# Substitution by substitution: an antibody against an ABM domain protein

The target is an ABM domain-containing protein from Micrococcales, possibly a single domain of it, and the binder is an antibody Fv.

Target: MPQPDVTVVRVVPQPGRTEAVLAVMREVVPIIHEEDGNLLYTVNVEANGDIWFVEKWASREHADRHGRESSVIPILVERTTHLMQGPPEIHSLVPVPIGGAKGAL

Starting design: VH: EVQLQQSGAELVKPGASVKLSCTASGFTYRYEFNHWVKQRPEQGLEWIGRIFLSRGITKYDPKFQGKATITADTSSNSAYLQLSSLTSEDTAVYYCSRGGWVNILAYWGQGTLVTVSA VL: DIQMTQSPSSLSASLGGKVTITCKASQDIERNLAWYQHKPGKGPRLLIHYASKLQPGIPSRFSGSGSGRDYSFSISNLEPEDIATYYCLQTLSGLTFGGGTKLEIK

Structure prediction before any mutation:
């Protein structure tokens, strides 16, 4: 059985641009939820306006395929590249479930 | 970490063409632009162009229109720079670089030396 | 076309000292400016993005500032490993490097 992938991504919008990024995410996230192997894709905003994505994929390969082939990636890049201060911070994680359902993502 | 491995040094004749490669490994998720940068001996860095990997769309600095052709193979996570009609002005180190969602050259290869010599 | 004018083209400084390098853009680049360190035989290394934000793992003795058309980069407490050529890069429209600054430590 392939190991699930948990990926955490932080992006830093330019000042005053967080809502513009969220507007794009509202369009594409429902599409991402229909992609093969997506188990979780959430959008979270830090008080300073930074945006955090917490993602779970059925495997590393599903996450990698999303990054290479998803129809939403070109949309995200084209519509949000000019809104960002720098490159995304990306952490690929191996989940370590502890306890019951509350210890699993 | 993204790592970029570039092809080896080239010694070529004037008028020939050369194709350089750059292959990404490690965590490459969401690094959609592959850029190429030129540095002639004792000169600064010059941006040649980029490819938008998922769409294959390229953009070039006007100075390199007709000289450089950038292509990619997403299945092997590779990008290529072809230089045509080589002259002594093309003798340089050529770097590949990947930026994330932005046009910032965040990760770099080690460079490939191209020497054009009669 | 956005042009970048980087000054000085070279400089020499003492260990433990401080240096400052400037870049001036031909138009407002809205802080879309990065700084790179380049040593022979290696690919360039991104130090600072968005004019002033340090990359992870870059020592705090490197700093950047500026807005509009005028940007500065400084290295304090100079170390032998800082011998390199430094470049600014504007990323607002196209990509344009400054001419570079060769740093020597005496």
């Amino acid at each position: 059985m392939p190991q699930p992938d948990v990926t955490v991504v932080r992006v830093v919008p330019q000042p005053g641009r967080t809502e513009a990024v969220l507007a794009v995410m509202r369009e594409v996230v429902p599409i991402i939820h229909e992609e093969d192997g997506n188990l979780l894709y959430t959008v979270n905003v830090e008080a300073n306006g930074d945006i955090w994505f917490v993602e779970k994929w059925a495997s590393r390969e599903h996450a990698d395929r999303h990054g290479r082939e998803s129809s939403v990636i070109p949309i995200l890049v084209e519509r949000t590249t000019h809104l960002m201060q720098g490159p995304p911070e990306i952490h690929s994680l191996v989940p370590v479930p502890i306890g019951g359902a509350k210890g699993a993502l | 970490e993204v790592q970029l491995q570039q092809s080896g040094a080239e010694l070529v004749k004037p008028g020939a063409s050369v194709k350089l490669s750059c292959t990404a490994s490690g965590f490459t998720y969401r690094y959609e632009f592959n850029h190429w940068v030129k540095q002639r001996p004792e000169q600064g860095l010059e941006w040649i162009g980029r490819i938008f990997l998922s769409r294959g769309i390229t953009k070039y600095d006007p100075k390199f229109q007709g000289k450089a052709t950038i292509t990619a193979d997403t299945s092997s996570n590779s990008a290529y720079l072809q230089l045509s009609s080589l002259t002594s002005e093309d003798t340089a180190v050529y770097y590949c670089s990947r930026g994330g969602w932005v046009n910032i050259l965040a990760y770099w290869g080690q460079g490939t030396l191209v020497t054009v010599s009669a | 076309d956005i042009q970048m004018t980087q000054s000085p083209s070279s400089l020499s400084a003492s260990l433990g000292g401080k240096v400052t390098i400037t870049c001036k853009a031909s138009q407002d680049i809205e802080r879309n400016l990065a700084w790179y360190q380049h040593k022979p035989g290696k690919g360039p290394r991104l130090l600072i993005h968005y004019a002033s934000k340090l990359q992870p793992g870059i020592p705090s003795r490197f700093s950047g500032s500026g807005s509009g058309r005028d940007y500065s980069f400084s290295i304090s407490n100079l170390e032998p490993e800082d011998i390199a050529t430094y470049y600014c890069l504007q990323t607002l429209s196209g990509l344009t490097f400054g001419g570079g600054t060769k740093l020597e430590i005496k």

All structures here are modelled, so read every effect on binding as a prediction, not a measurement. H: and L: mark the antibody's heavy and light chains, while unprefixed residues are the target's. Numbering runs sequentially along each chain.

At the start, CDR-H1 and CDR-H2 lie along a helical stretch carrying Ile73, Pro74, Val77 and Glu78, with CDR-H1 also reaching Ile90 on a strand. CDR-H3 sits between Val77 and the loop from Met84 to Pro88. The light chain meets that loop and another at Gln14 and Pro15.

Each candidate is compared with the parent sequence, the best design so far.

## Candidate 1

Q: H:Tyr29 touches Gly67 and Ile90, H:Arg30 touches Ile90 and salt-bridges Glu55, and H:Phe52 covers Pro74, Val77 and Glu78. Do H:Tyr29→Phe, H:Arg30→Asp and H:Phe52→Met together improve, impair or maintain binding?

A: They likely impair it severely. No reliable binding arrangement emerges. Aspartate could repel Glu55, but the three effects cannot be separated.

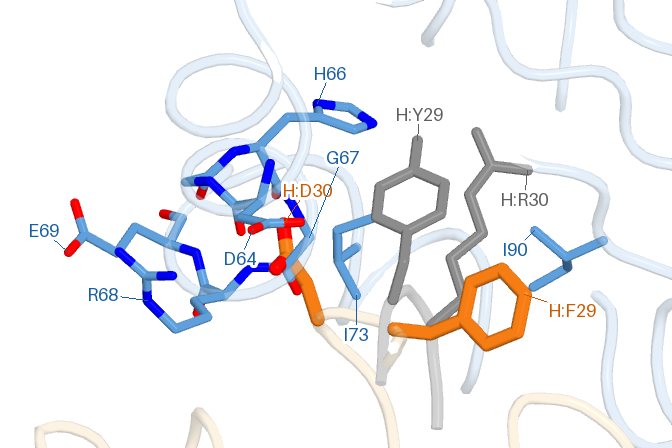
H:Tyr29→Phe and H:Arg30→Asp overlaid on the parent pose near Gly67 and Ile90, with old side chains gray, new ones orange and target residues blue. Each close-up shows one of several predicted models, with close polar atoms joined by dashes; a bond that most other predictions lack is treated as absent in the text.

## Candidate 2

Q: Does H:Tyr29→Trp, enlarging the ring beside Gly67 and Ile90, make a better binder?

A: No, they are predicted to be on par. Tryptophan finds no lasting partner and the binder repositions. H:Arg30 takes over Gly67 and H:Tyr31 reaches Ile73, perhaps offsetting lost contacts.

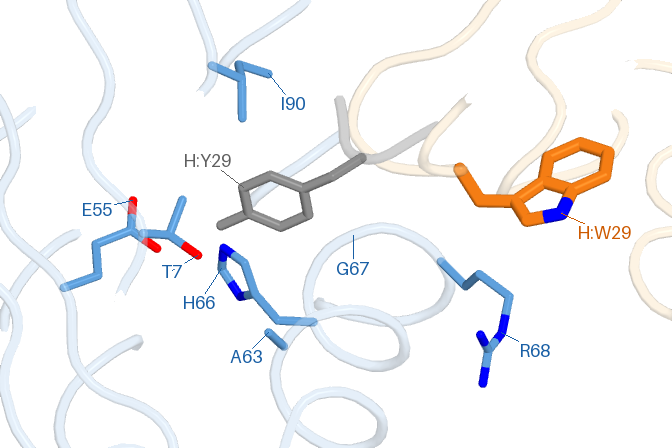
H:Tyr29→Trp with Gly67 and Ile90.

## Candidate 3

Q: H:Phe52 rests on the helix, and L:Tyr50 against Gln14, Pro15 and Gln85. Are H:Phe52→Arg and L:Tyr50→Arg likely to harm binding?

A: Yes, likely very harmful. The complex cannot be modelled with confidence. Flexible, charged side chains may be poor replacements for flat rings here, though either could be responsible.

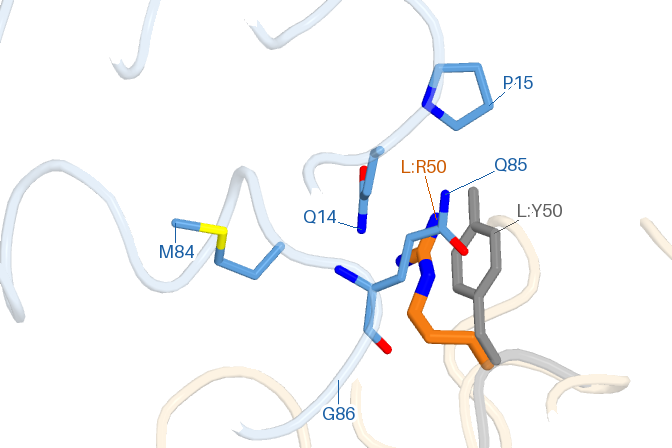
L:Tyr50→Arg overlaid on the parent pose near Gln14, Pro15 and Gln85.

## Candidate 4

Q: L:Asn32 hydrogen-bonds to Gln14. What does L:Asn32→Ser do to binding?

A: It likely impairs it badly, leaving the binder's placement uncertain. Serine is also polar but may be too short to reach Gln14.

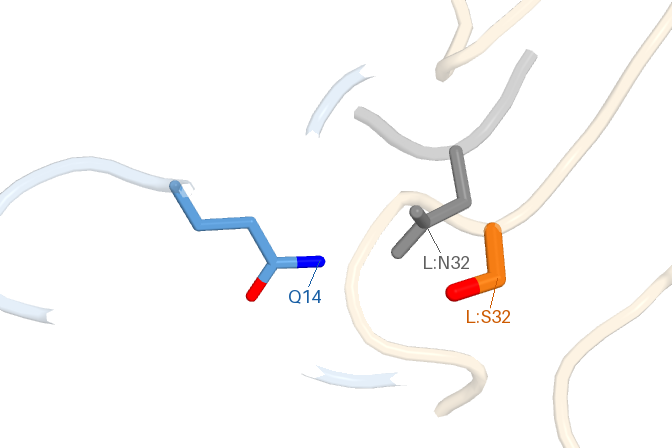
L:Asn32→Ser with Gln14.

## Candidate 5

Q: H:Trp101 nestles among Val11, Val77, Met84 and Pro88, with a backbone hydrogen bond to Thr81. Does H:Trp101→Asn beat the parent sequence?

A: No, it is predicted to bind far more poorly, with no dependable docking. A small polar amide probably cannot fill the hydrophobic space the indole occupies.

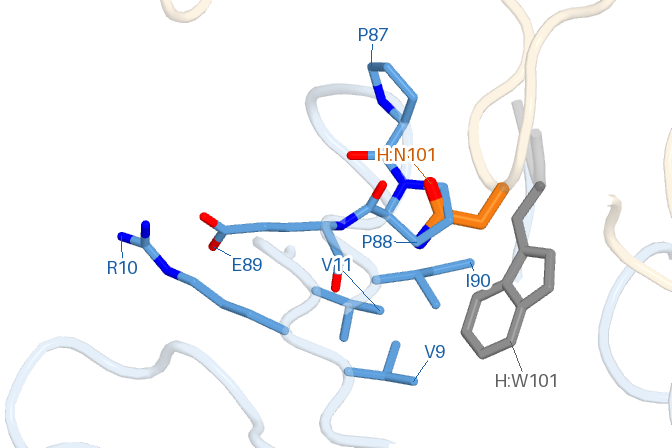
H:Trp101→Asn overlaid on the parent pose near Val11 and Pro88.

## Candidate 6

Q: H:Arg30 contacts Glu55 and Ile90, while L:Tyr50 meets Gln14, Pro15 and Gln85. Would H:Arg30→Tyr with L:Tyr50→Arg hurt binding?

A: Yes, likely a great deal. No convincing complex forms. Losing the salt bridge could matter, but L:Tyr50→Arg, shared with candidate 3, is also a suspect.

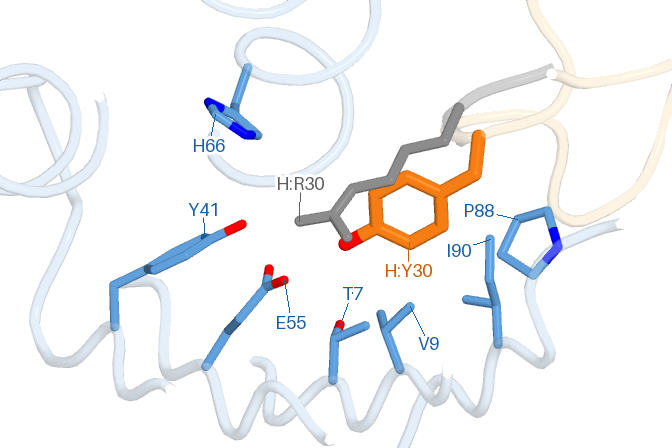
H:Arg30→Tyr overlaid on the parent pose near Glu55 and Ile90.

## Candidate 7

Q: H:Arg55 touches Pro74 and salt-bridges Glu78, while H:Asn103 grazes Thr81. How do H:Arg55→His and H:Asn103→Pro affect binding?

A: They likely improve it greatly, and both carry forward. In an adjusted pose, histidine lies against Arg68, Glu69, Ile73 and Pro74 and hydrogen-bonds to the backbone of Arg68 and Ser70. Proline still only grazes Thr81. The compact polar ring may fit this corner better, and proline may stiffen CDR-H3, but neither is tested alone here.

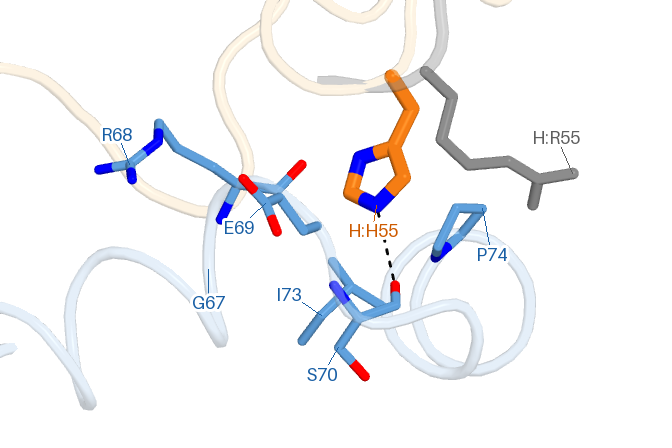
H:Arg55→His with Arg68, Glu69, Ser70, Ile73 and Pro74, the old binder overlaid on the new pose.

## Candidate 8

Q: H:His55 now spans Arg68 to Pro74 and bonds to the target backbone. Is H:His55→Met an upgrade?

A: No, the prediction is a poorer binder. Methionine keeps only Pro74. H:Ser54 picks up a bond to the Arg68 backbone, but that apparently cannot replace the ring's fit and hydrogen bonding.

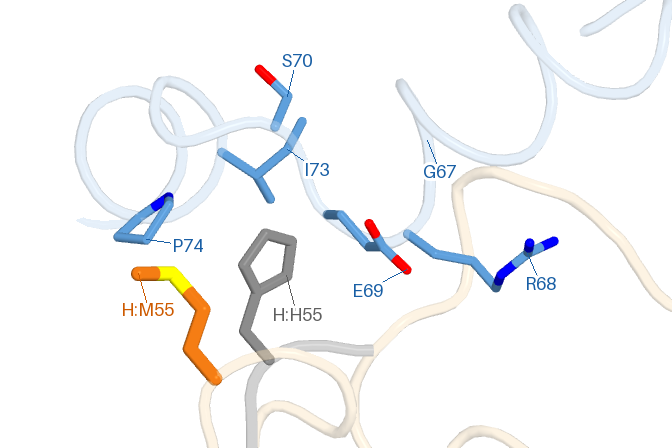
H:His55→Met with Arg68, Ser70 and Pro74.

## Candidate 9

Q: H:Phe33 touches Val77, H:Ser54 touches Arg68, and H:Ile104 skims Gln85, Gly86 and Pro87. Are H:Phe33→Leu, H:Ser54→Leu and H:Ile104→Tyr likely to be harmful?

A: No, likely strongly beneficial, and all three join the parent sequence. H:Leu54 covers Gly67 and Arg68, H:Tyr104 hydrogen-bonds to the Gln85 backbone, and H:Leu33 only brushes Val77 and Thr81. As the binder resettles, H:Arg30 trades Glu55 for Ile90 and a hydrogen bond to Ser92. Added nonpolar surface and tyrosine's reach may both help, but the credit belongs to the set.

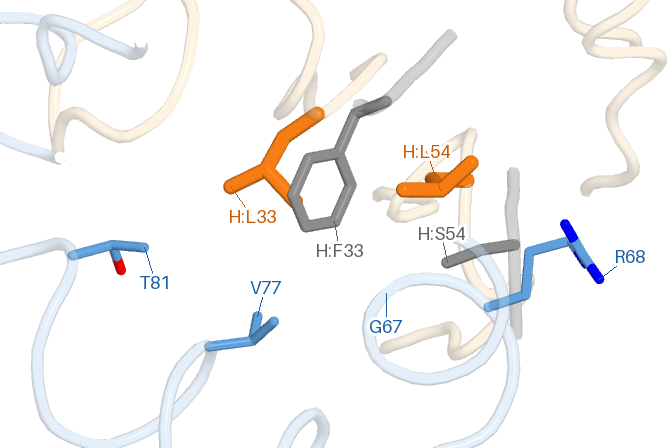
H:Ser54→Leu and H:Phe33→Leu with Gly67, Arg68, Val77 and Thr81.

## Candidate 10

Q: H:Ile57 touches Pro74, and H:Gly100 has no regular partner. Do H:Ile57→Leu and H:Gly100→Pro help, hurt or leave binding unchanged?

A: They likely hurt it greatly. Leucine keeps Pro74 and proline reaches Pro87, but the binder moves, breaking the H:Arg30 bond to Ser92 and the H:Arg50 salt bridge to Glu78. CDR-H3 may need glycine's backbone freedom.

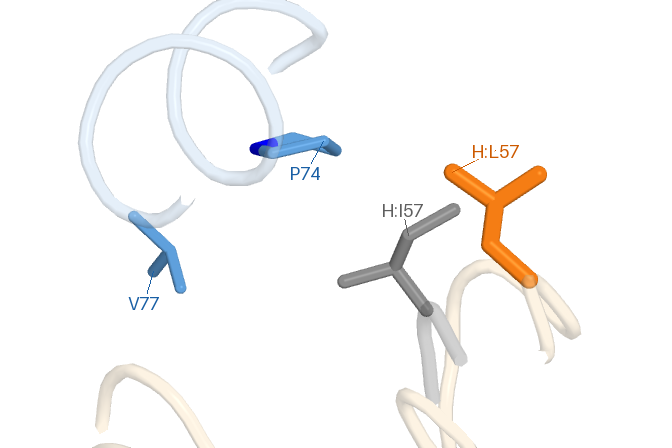
H:Ile57→Leu with Pro74 and Val77.

## Candidate 11

Q: H:Arg30 contacts Ile90 and Ser92 but sits near the similarly charged Arg60. Does H:Arg30→Ile, combined with H:Ile57→Leu beside Pro74 and H:Gly100→Pro at a non-contact position, give a better binder?

A: No, a much poorer one is predicted. H:Ile30 meets Gly67, H:Leu57 keeps Pro74 and H:Pro100 touches Pro87, while H:Leu54 loses Gly67 and H:His55 loses Arg68. Removing the charge evidently does not rescue the other two substitutions.

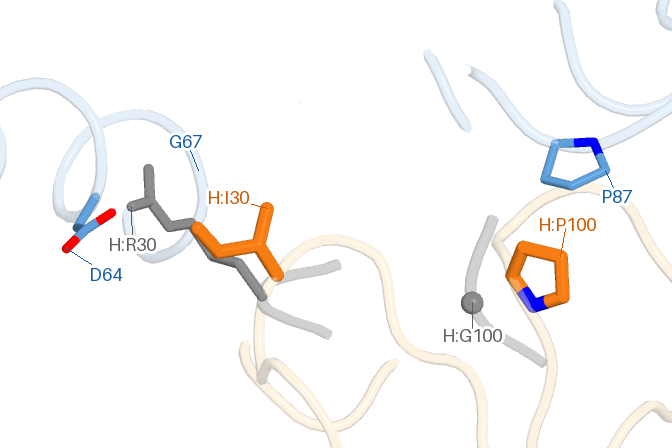
H:Arg30→Ile and H:Gly100→Pro with Gly67 and Pro87, the old binder overlaid on the new pose.

## Candidate 12

Q: L:Leu95 makes no consistent contact with the target. Is L:Leu95→Phe likely to harm binding?

A: No, it is likely beneficial, and it is kept. Phenylalanine also stays off the target, though L:Lys53 gains contact with Gln85. The contacts do not really explain the gain, which might come from firmer packing within the antibody.

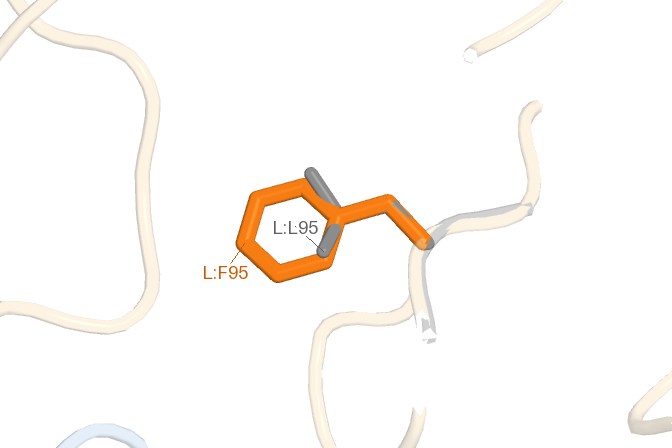
L:Leu95→Phe, with no target residue close enough to draw.

## Candidate 13

Q: H:Tyr29 now leans on Pro87. What happens to binding with H:Tyr29→Arg?

A: It is likely maintained, so the parent sequence stands. The new arginine holds no stable contact, and H:Arg30 swaps Ile90 and Ser92 for Glu55, Gly67 and Ile73. As with tryptophan earlier, the neighbors seem to compensate.

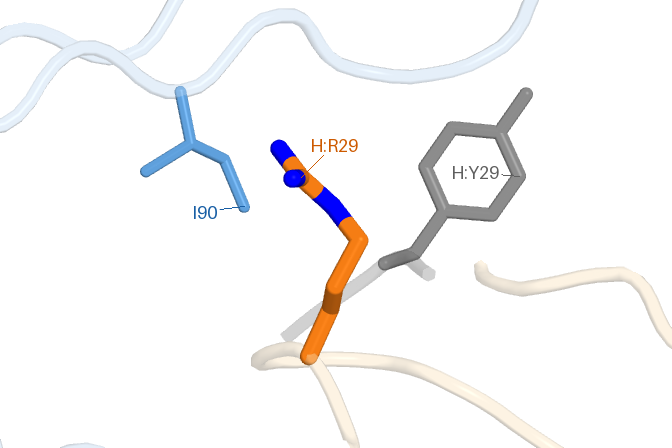
H:Tyr29→Arg with Ile90, the old binder overlaid on the new pose.

## Candidate 14

Q: H:Pro103 now sits against Thr81 and His82. Does H:Pro103→Val outdo the parent sequence?

A: No, it is predicted to be far poorer. Valine contacts Pro87 instead, the binder is displaced, and H:Arg30 loses Ser92. The two side chains are similar in size, so proline's backbone constraint is probably what matters.

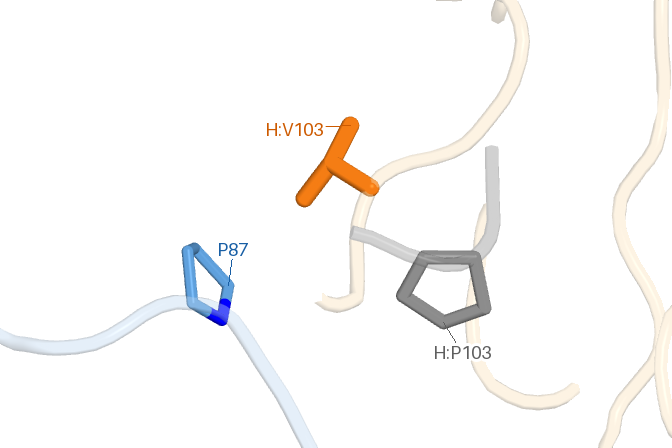
H:Pro103→Val with Pro87, the old binder overlaid on the new pose.

## Candidate 15

Q: H:His55 touches Arg68, Glu69, Ile73 and Pro74. Would H:His55→Pro be harmful?

A: Yes, likely harmful. The pose changes and proline, like methionine, retains only Pro74. This corner seems to reward a flat polar ring over nonpolar side chains.

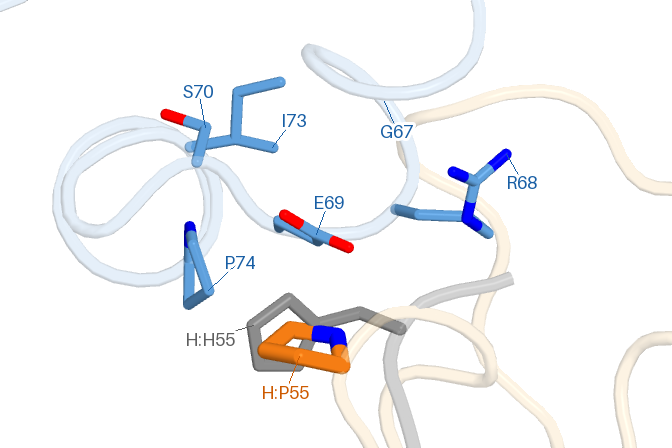
H:His55→Pro with Arg68, Glu69, Ile73 and Pro74.

## Candidate 16

Q: H:Trp101 now contacts Leu76, Val77, Thr81 and Pro88 and hydrogen-bonds to Thr80. L:His49 skims Gln14 and Gln85, and L:Tyr50 meets Gln14 and Pro15. How does binding respond to H:Trp101→Tyr, L:His49→Thr and L:Tyr50→Arg?

A: It is likely impaired severely, with no trustworthy placement. Tyrosine may underfill the tryptophan's site, but the recurring L:Tyr50→Arg prevents a clean reading.

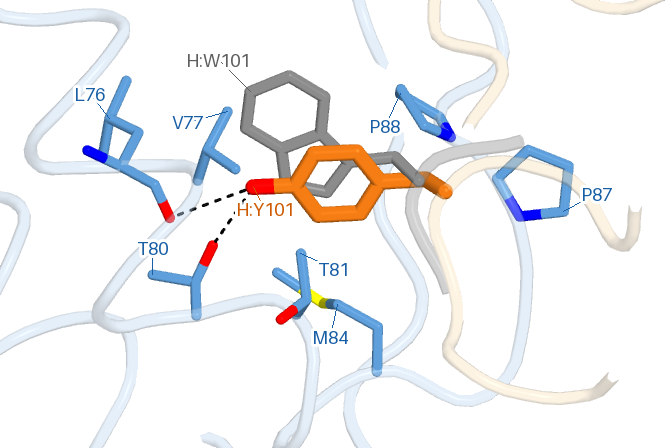
H:Trp101→Tyr with Leu76, Val77, Thr80, Thr81 and Pro88.

## Candidate 17

Q: H:Arg30 engages Ile90 and Ser92 near Arg60, while L:Gly94 has no persistent contact. Do H:Arg30→Ile and L:Gly94→Pro make a better binder?

A: No, a far poorer one is expected. Neither new residue settles against the target, and L:Lys53 loses some contact with Gln85. The missing Ser92 bond, a strained CDR-L3, or both could be responsible.

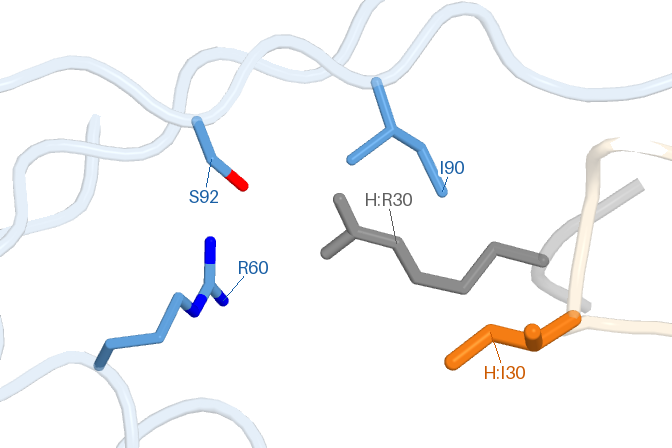
H:Arg30→Ile with Arg60, Ile90 and Ser92.

## The resulting design

The best design is candidate 12: VH: EVQLQQSGAELVKPGASVKLSCTASGFTYRYELNHWVKQRPEQGLEWIGRIFLLHGITKYDPKFQGKATITADTSSNSAYLQLSSLTSEDTAVYYCSRGGWVPYLAYWGQGTLVTVSA VL: DIQMTQSPSSLSASLGGKVTITCKASQDIERNLAWYQHKPGKGPRLLIHYASKLQPGIPSRFSGSGSGRDYSFSISNLEPEDIATYYCLQTLSGFTFGGGTKLEIK

It carries H:Phe33→Leu, H:Ser54→Leu, H:Arg55→His, H:Asn103→Pro, H:Ile104→Tyr and L:Leu95→Phe. Its interface is confidently modelled, and it is predicted to bind far better than the start.

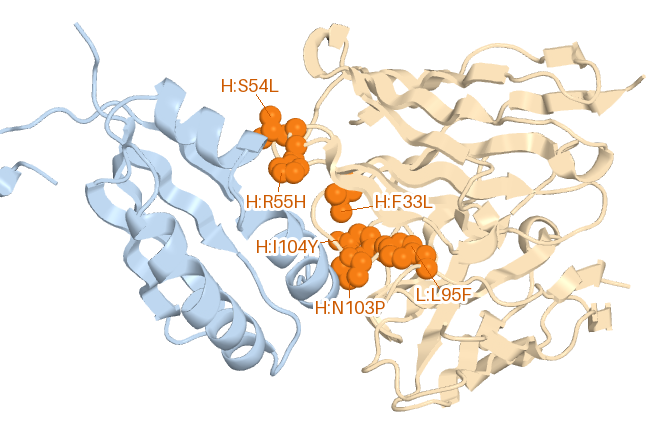
The final complex, target pale blue and binder pale orange, with side chains that differ from the start as orange spheres.

## What this target wants

The predictions favor a large aromatic, H:Trp101, against Leu76, Val77 and Pro88, with a rigid H:Pro103 beside Thr81 and His82. They favor a polar ring, H:His55, between Arg68 and Pro74, flanked in the best design by nonpolar H:Leu54 and H:Phe52.

Polar contacts surround this core. H:Arg50 and H:Lys59 pair with Glu78, L:Glu30 pairs with Arg17, and H:Tyr104 and L:Lys53 hydrogen-bond to Gln85. H:Tyr29 tolerates change, and phenylalanine is preferred to leucine at L:95 despite making no steady contact.

The predictions argue against shrinking H:Trp101 or L:Asn32, and against nonpolar replacements for H:His55. Replacing H:Arg30, H:Phe52 or L:Tyr50, or putting proline at H:Gly100 or L:Gly94, also looks risky, though those substitutions appear only in combinations.